Reshaping a minibinder for a bacterial response regulator

Our target was a bacterial two-component system response regulator, with this sequence: MFAAVGLPHGRSGLFNWPEYRFAADMTQRLSIVVVEKDRERAMLIVDGLRDAGNFDVMVIAEETGLARRIAQRNPDLVLIDAGNPSRDVLEELTLATAPMQRPVAMFVDQSDGAMTKAAIEAGMSAYVVDGLRADRIKPILDAAIARFHMLQKMRIEVAETRRALEERKVIDRAKGILMRARGIGEEQAYALLRKTAMDQGRKLPEVAQALVMTADLLK

We started from this 67-residue minibinder: MKKKKYTPEEERKLFPEFYKRFKEEFEKGKDLDELSFLEDGMPPELEEFYLELKKYFKELKKLRKEQ

Predicted complex (target, then binder):
């Protein structure tokens, strides 16, 4: 019964668990794309989703233009029934569904350890080798979302740590430049950078970067 | 095979627990290659998550060393 329609306030940006809220308690529906070529299997998945909750579901039966259709829809989650995918098909589905941006669960009929590892390393939030059953859809969704959230949190923390380190390095270089150019101590150089940033309405790392870039030009 | 199979709901609760335990051992200075919370029969998703934790904390260690 649930026809798929994109919501205007769709999910942009990164998921942040537990702040990412499913619409169950707010009456908004999560947008799910189901990639499935077989009509009977698609109905099984849709029925499982209907039993699992109130979702905005779109079924895509054709792989032509899949990446574009998923990008345009910008779903909260993707379910793929890949059947028995080759390694190349697995890679293409991974690229099309963008598992770094949303949880992606893939169902396969059979798999070996190498294929399973490849799928998970490519970023799939769930890779299920137990056949497709309606009573398994909800638990698989929940697991995929939880895993995606934790991985996103880790990736964000690394990126923030790297940014902080880079900012510290540029500020340290800028202090060194000022210390040599003005014959002042480190504390005085830092105070000068902070004062300059405040006077210009700019962040300290930005002022420091500008100084470093200017000093590099004068070498 | 008699190995425990985790339900997806049980797996959901394990991911935050694994992260927390791994982070605690990392902050204590433990060797990341000596840490393991995996058991035989763990779902592949949990095994991969454990490997991602190792990659994540190794990157953090590298970044902190450069300070």
């Amino acid at each position: 019964m649930f026809a798929a329609v994109g919501l205007p306030h769709g999910r942009s940006g990164l998921f942040n668990w537990p702040e990412y809220r499913f619409a169950a308690d707010m009456t908004q529906r999560l947008s799910i794309v189901v990639v499935e070529k077989d009509r009977e299997r698609a109905m099984l998945i849709v029925d499982g989703l209907r039993d699992a909750g109130n979702f905005d579901v779109m079924v895509i039966a054709e792989e032509t233009g899949l990446a574009r259709r998923i990008a345009q829809r910008n779903p909260d989650l993707v379910l793929i029934d890949a059947g028995n995918p080759s390694r190349d098909v697995l890679e293409e589905l991974t690229l099309a569904t963008a598992p770094m941006q949303r949880p992606v669960a893939m169902f396969v009929d059979q798999s070996d350890g190498a294929m399973t590892k490849a799928a998970i390393e490519a970023g799939m939030s769930a890779y299920v080798v137990d056949g497709l059953r309606a009573d398994r859809i909800k638990p698989i969704l929940d697991a995929a979302i939880a895993r995606f959230h934790m991985l996103q949190k880790m990736r964000i923390e690394v990126a923030e740590t790297r940014r902080a380190l880079e900012e510290r390095k540029v500020i340290d270089r800028a202090k060194g430049i000022l210390m040599r150019a003005r014959g002042i101590g480190e504390e005085q150089a830092y105070a000068l950078l902070r004062k300059t940033a405040m006077d210009q309405g700019r962040k300290l790392p930005e002022v420091a970067q500008a100084l470093v870039m200017t000093a590099d030009l004068l070498k | 095979m008699k190995k425990k199979k985790y339900t997806p709901e049980e797996e959901r609760k394990l991911f935050p627990e694994f992260y927390k335990r791994f982070k605690e051992e990392f902050e204590k200075g433990k060797d990341l290659d000596e840490l393991s919370f995996l058991e035989d029969g763990m779902p592949p998703e949990l095994e991969e998550f454990y490997l991602e934790l190792k990659k994540y904390f190794k990157e953090l260690k590298k970044l902190r060393k450069e300070q």

The site was a helical surface of the target, involving residues between T116 and K169. It mixed nonpolar side chains, such as I120, M150, M154 and L165, with charged ones, such as E121, R147, E157 and R162. Every structure and binding change you will meet here came from computer prediction, with nothing measured in the lab. In each round, a script mutated the binder, and the result was compared with the best design so far, which I'll call the working design.

Round one paired F49→L with E66→F, both in the binder's second helix. The starting design had no reliable placement on the target, so neither old residue had known partners. The double mutant was likely a poorer binder than the working design, and it was dropped. Its placement was uncertain too, leaving no contacts to explain the loss and no way to divide it between the mutations.

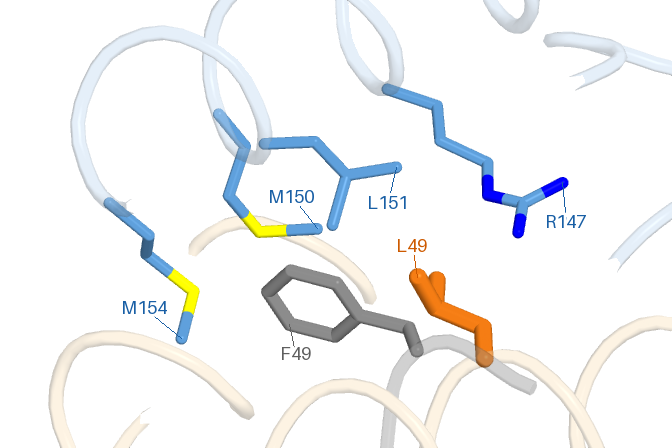
F49→L is shown beside target R147, M150, L151 and M154, with the old side chain gray, the new one orange and the target's residues blue. Here and below, any dashes link polar atoms that lie close in one sampled model; a bond that most other predictions lack is treated as absent in the text.

Round two tried L63→F, near the end of the same helix, where the leucine likewise had no established contacts. Upon this mutation, the complex was predicted to form less readily, so leucine stayed. The phenylalanine brought more nonpolar bulk, but without a trustworthy pose we could not say what that bulk met.

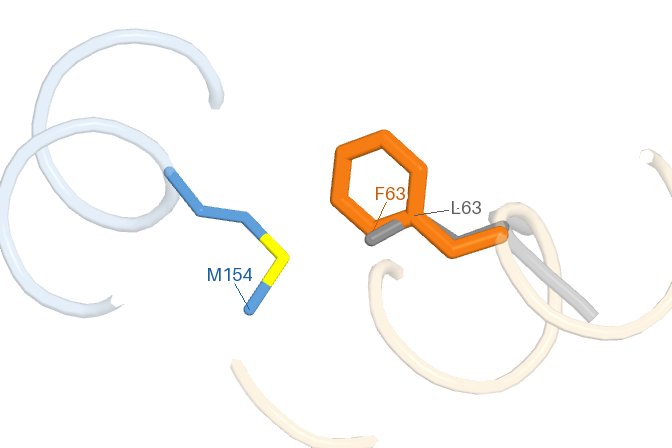
L63→F is shown near target M154, with the old binder laid onto the new pose.

Round three made P8→T in the first helix, replacing a rigid proline, whose partners were unknown, with a small polar residue. Predicted binding was essentially unaffected. The binder still had no settled position, and the mutation was left behind.

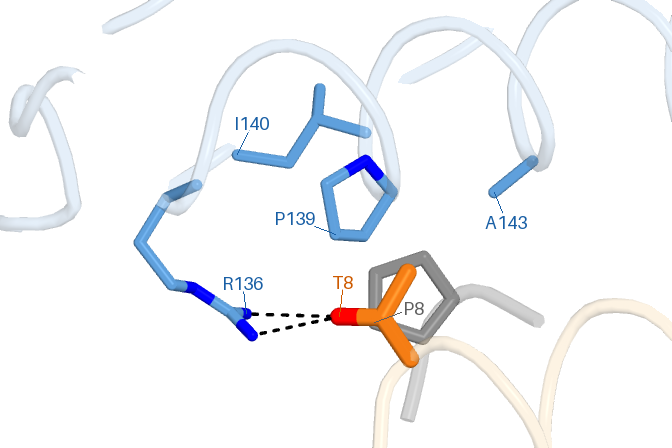
P8→T is shown with target R136, P139, I140 and A143.

Round four combined E48→D and E59→P in the second helix, where neither glutamate had a contact we could trust. This was likely a weaker binder than the working design, and we kept neither change. Again no dependable pose emerged. Proline inside a helix removes a backbone hydrogen bond and may have disturbed the fold, though its effect was not separated from that of the aspartate.

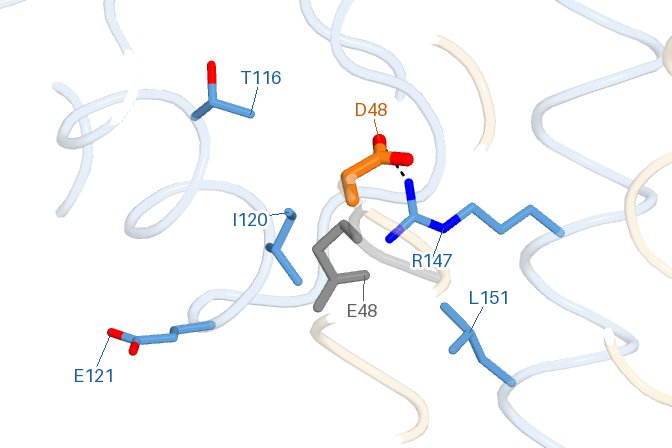
E48→D is shown with target T116, I120, E121, R147 and L151.

Round five tried E48→M, exchanging that same unplaced glutamate for a flexible, nonpolar side chain. The modelled complex formed about as readily as before. Removing this charge did not settle the binder onto the target, and the starting sequence remained the working design.

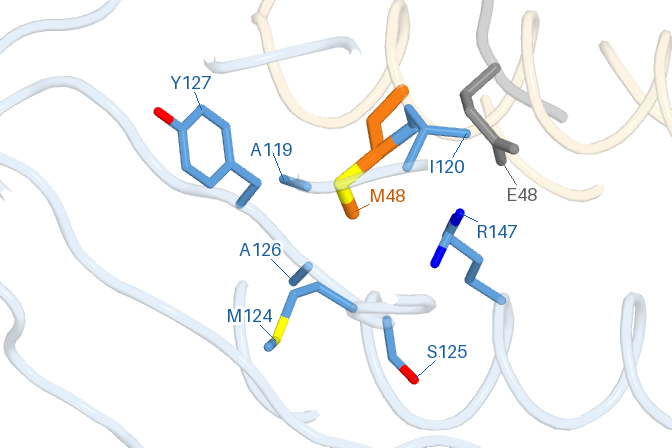
E48→M is shown with nearby target residues, including I120, M124, Y127 and R147.

Round six made E45→S near the beginning of the second helix, at another glutamate with no assignable partner. Predicted binding improved greatly, and this became the working design. The binder now had a credible pose, in which S45 made a backbone hydrogen bond to target R147. Its neighbor along the helix, binder E48, lay close to target E121, so two negative charges already faced each other here. A short, neutral serine plausibly let this end of the helix approach without adding a third. Since the bond involved backbone, the benefit may have come as much from removing glutamate as from adding serine.

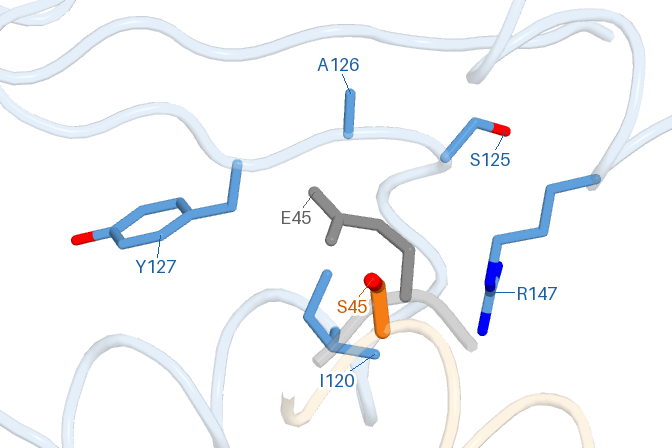
E45→S is shown with target I120, S125, A126, Y127 and R147.

Round seven made L35→V in the binder's connecting loop, where the leucine had no lasting contact with the target. The mutant was likely a better binder than the working design, and V35 was carried forward alongside S45. The valine stayed clear of the target too, so contacts did not explain the gain. The smaller, branched side chain may have altered how the loop held the helices, but that is conjecture.

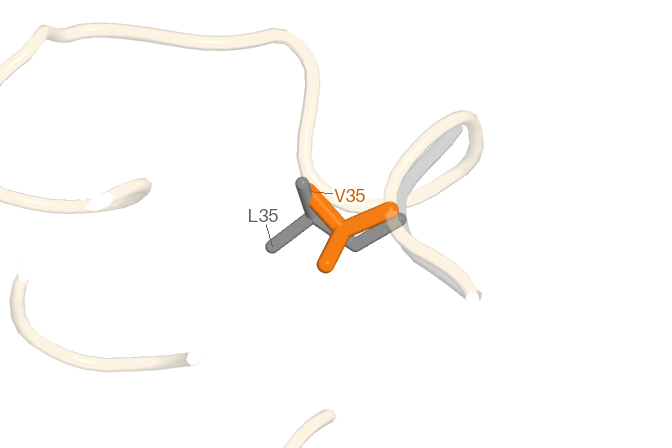
L35→V is shown with no target residue close enough to be drawn.

Round eight tried Q67→W at the binder's C-terminus, where the glutamine only grazed target L165 and R168. With tryptophan, the complex was predicted to form just as readily, and the working design stood. The large ring did settle against target A164, L165 and R168. Extra contact at a chain end, which is often mobile, apparently added little.

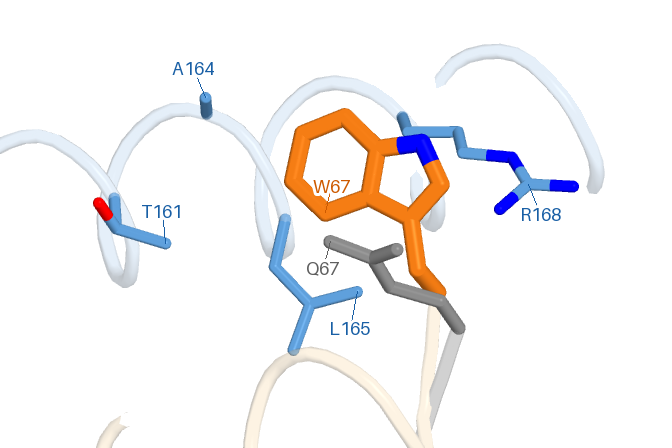
Q67→W is shown with target T161, A164, L165 and R168.

Round nine tested L63→Y, with the leucine now seen resting against target T161 and R162. Predicted binding suffered, and leucine was retained. The tyrosine kept T161 but exchanged R162 for L165. Phenylalanine had also fared worse here, albeit without a reliable pose, so the likelier problem was the bulky, flat ring rather than tyrosine's hydroxyl.

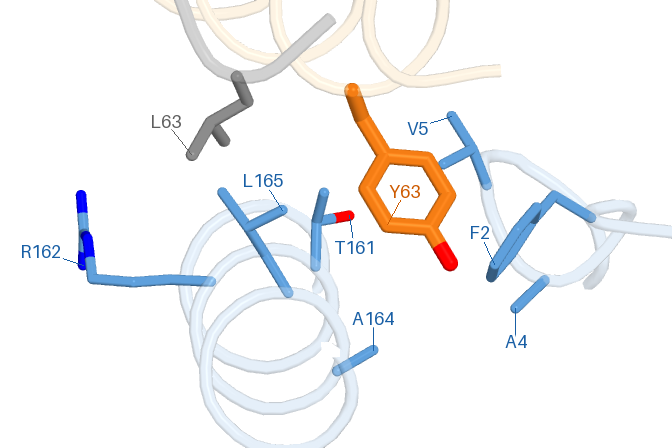
L63→Y is shown with nearby target residues, including T161, R162, A164 and L165.

Round ten made Y19→K in the first helix, where the tyrosine lay against target M150 and M154. This was likely a far poorer binder than the working design, and it was discarded. The pose shifted, and the lysine touched target W17 in place of the methionines. Binder F15 picked up M150, but S45 lost its hydrogen bond to target R147, and binder E48 moved away from target E121. Methionines pack well against aromatic rings and offer nothing to a charged amine. I would infer that covering this patch helped position the whole binder.

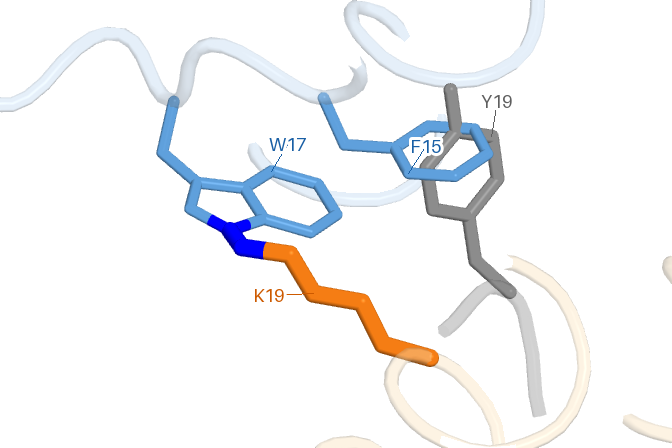
Y19→K is shown with target F15 and W17, with the old binder laid onto the new pose.

Round eleven paired F15→Y in the first helix with Y56→L in the second. Binder F15 had rested on target A146 and R147, while Y56 had touched target M154 and V158 and hydrogen-bonded to E157. Upon these mutations, the modelled complex formed more readily, and both joined the working design. Y15 kept the same partners. L56 held on to M154, gave up V158 and the hydrogen bond, and gained R155. Elsewhere, binder Y19 reached target K153, F49 reached R147, and L53 reached L151. Perhaps the smaller leucine let the helices sit more snugly, but neither mutation was tested alone, so the credit belongs to the pair.

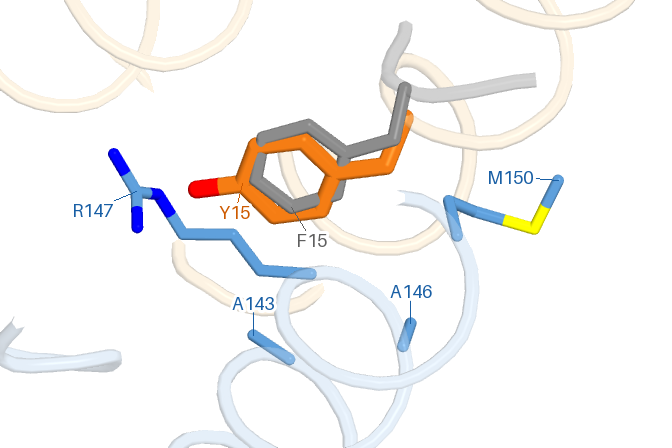
F15→Y is shown with target A143, A146, R147 and M150.

Round twelve combined P16→E and Y19→F in the first helix. The proline had touched target M150, and the tyrosine had covered M150, K153 and M154. Computed binding was about unchanged, and the pair was not adopted. E16 still touched M150, and F19 kept both methionines but not K153. Binder R12 gained target A146 as Y15 lost it, and S45 gained target I120. These small exchanges seem to have balanced out, with the methionine patch still covered.

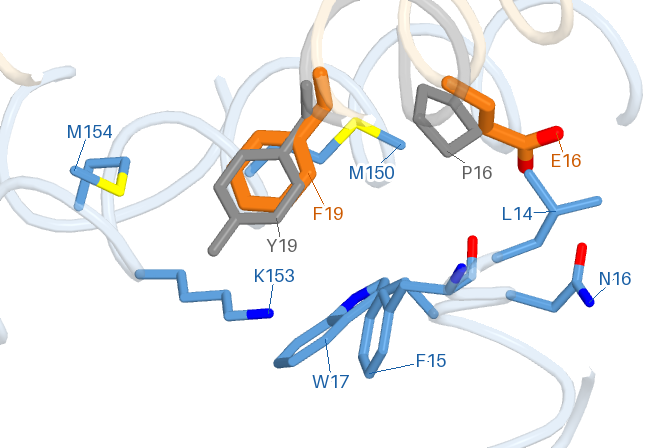
Y19→F and P16→E are shown with nearby target residues, including W17, M150, K153 and M154.

Round thirteen reversed a charge with E66→K, at the end of the second helix, where the glutamate leaned on target L165. The mutant was likely on par with the working design, which therefore kept its glutamate. Lysine leaned on L165 as well. Both side chains have a nonpolar stem, which probably made the contact regardless of the charge at the tip.

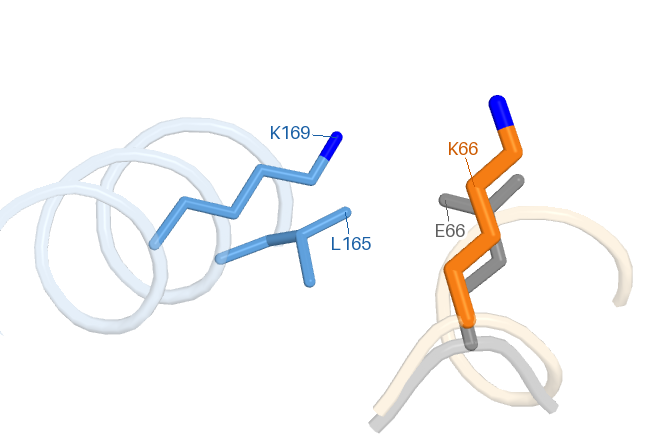
E66→K is shown with target L165 and K169.

Round fourteen made Y19→F by itself, removing just the hydroxyl from the ring that covered target M150, K153 and M154. The complex was expected to form as readily as before, and tyrosine stayed. The phenylalanine kept all three partners and added target W17, while binder P16 lost touch with M150. Set beside the lysine result, this suggested that the nonpolar ring mattered and the hydroxyl was optional.

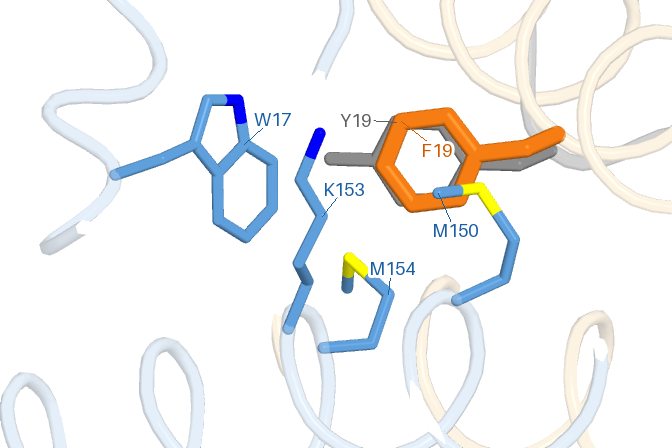
Y19→F is shown with target W17, M150, K153 and M154.

Round fifteen tried R64→Q in the second helix, where the arginine formed a salt bridge with target E157. Predicted binding was largely unaffected, and the mutation was not kept. The glutamine made no persistent contact, and binder L63 lost its contact with target V158. A salt bridge at the edge of an interface competes with water, which may be why this one could go at so little cost.

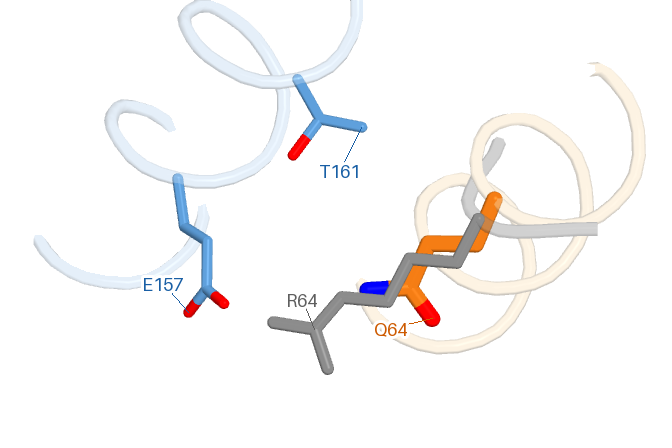
R64→Q is shown with target E157 and T161.

The best design overall was the one from round eleven, carrying F15→Y, L35→V, E45→S and Y56→L. It was predicted to bind far better than the start, with a confidently modelled interface, and its sequence was: MKKKKYTPEEERKLYPEFYKRFKEEFEKGKDLDEVSFLEDGMPPSLEEFYLELKKLFKELKKLRKEQ

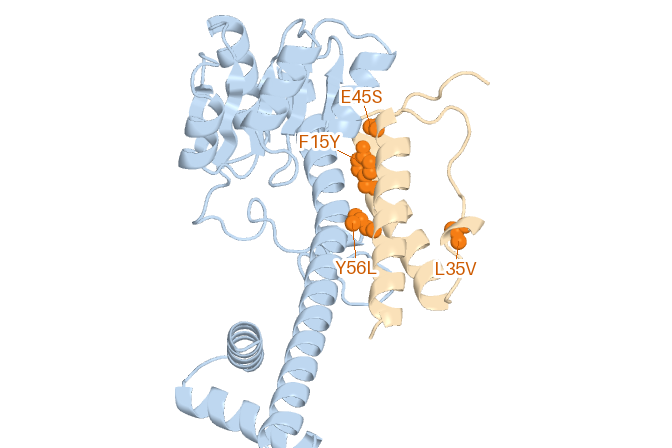
The whole final complex is shown with the target pale blue, the binder pale orange and the side chains that differ from the start as orange spheres.

So what did this target want? The predictions favored two helices covering the nonpolar strip formed by target M150, L151, M154 and V158. Binder Y19, F49, L53, L56, F57 and L60 supplied much of that cover, with Y15 alongside on target A146 and R147, although several of these positions were never tested individually. Position 19 did well with an aromatic ring, either tyrosine or phenylalanine, and position 63 preferred leucine. At position 45, small, neutral serine gave the largest predicted gain, with a backbone hydrogen bond to target R147. Tyrosine at 15 and leucine at 56 were favored together, and valine at 35 helped from outside the interface.

Around that core, binder E9, E52, E59 and R64 formed modelled salt bridges with target R136, R155, R162 and E157, respectively. The last of these appeared dispensable, and neither reversing the charge at 66 nor adding bulk at 67 made a clear difference. The predictions argued against lysine at 19, glutamate at 45 and aromatic rings at 63, and, less firmly, against proline within the second helix.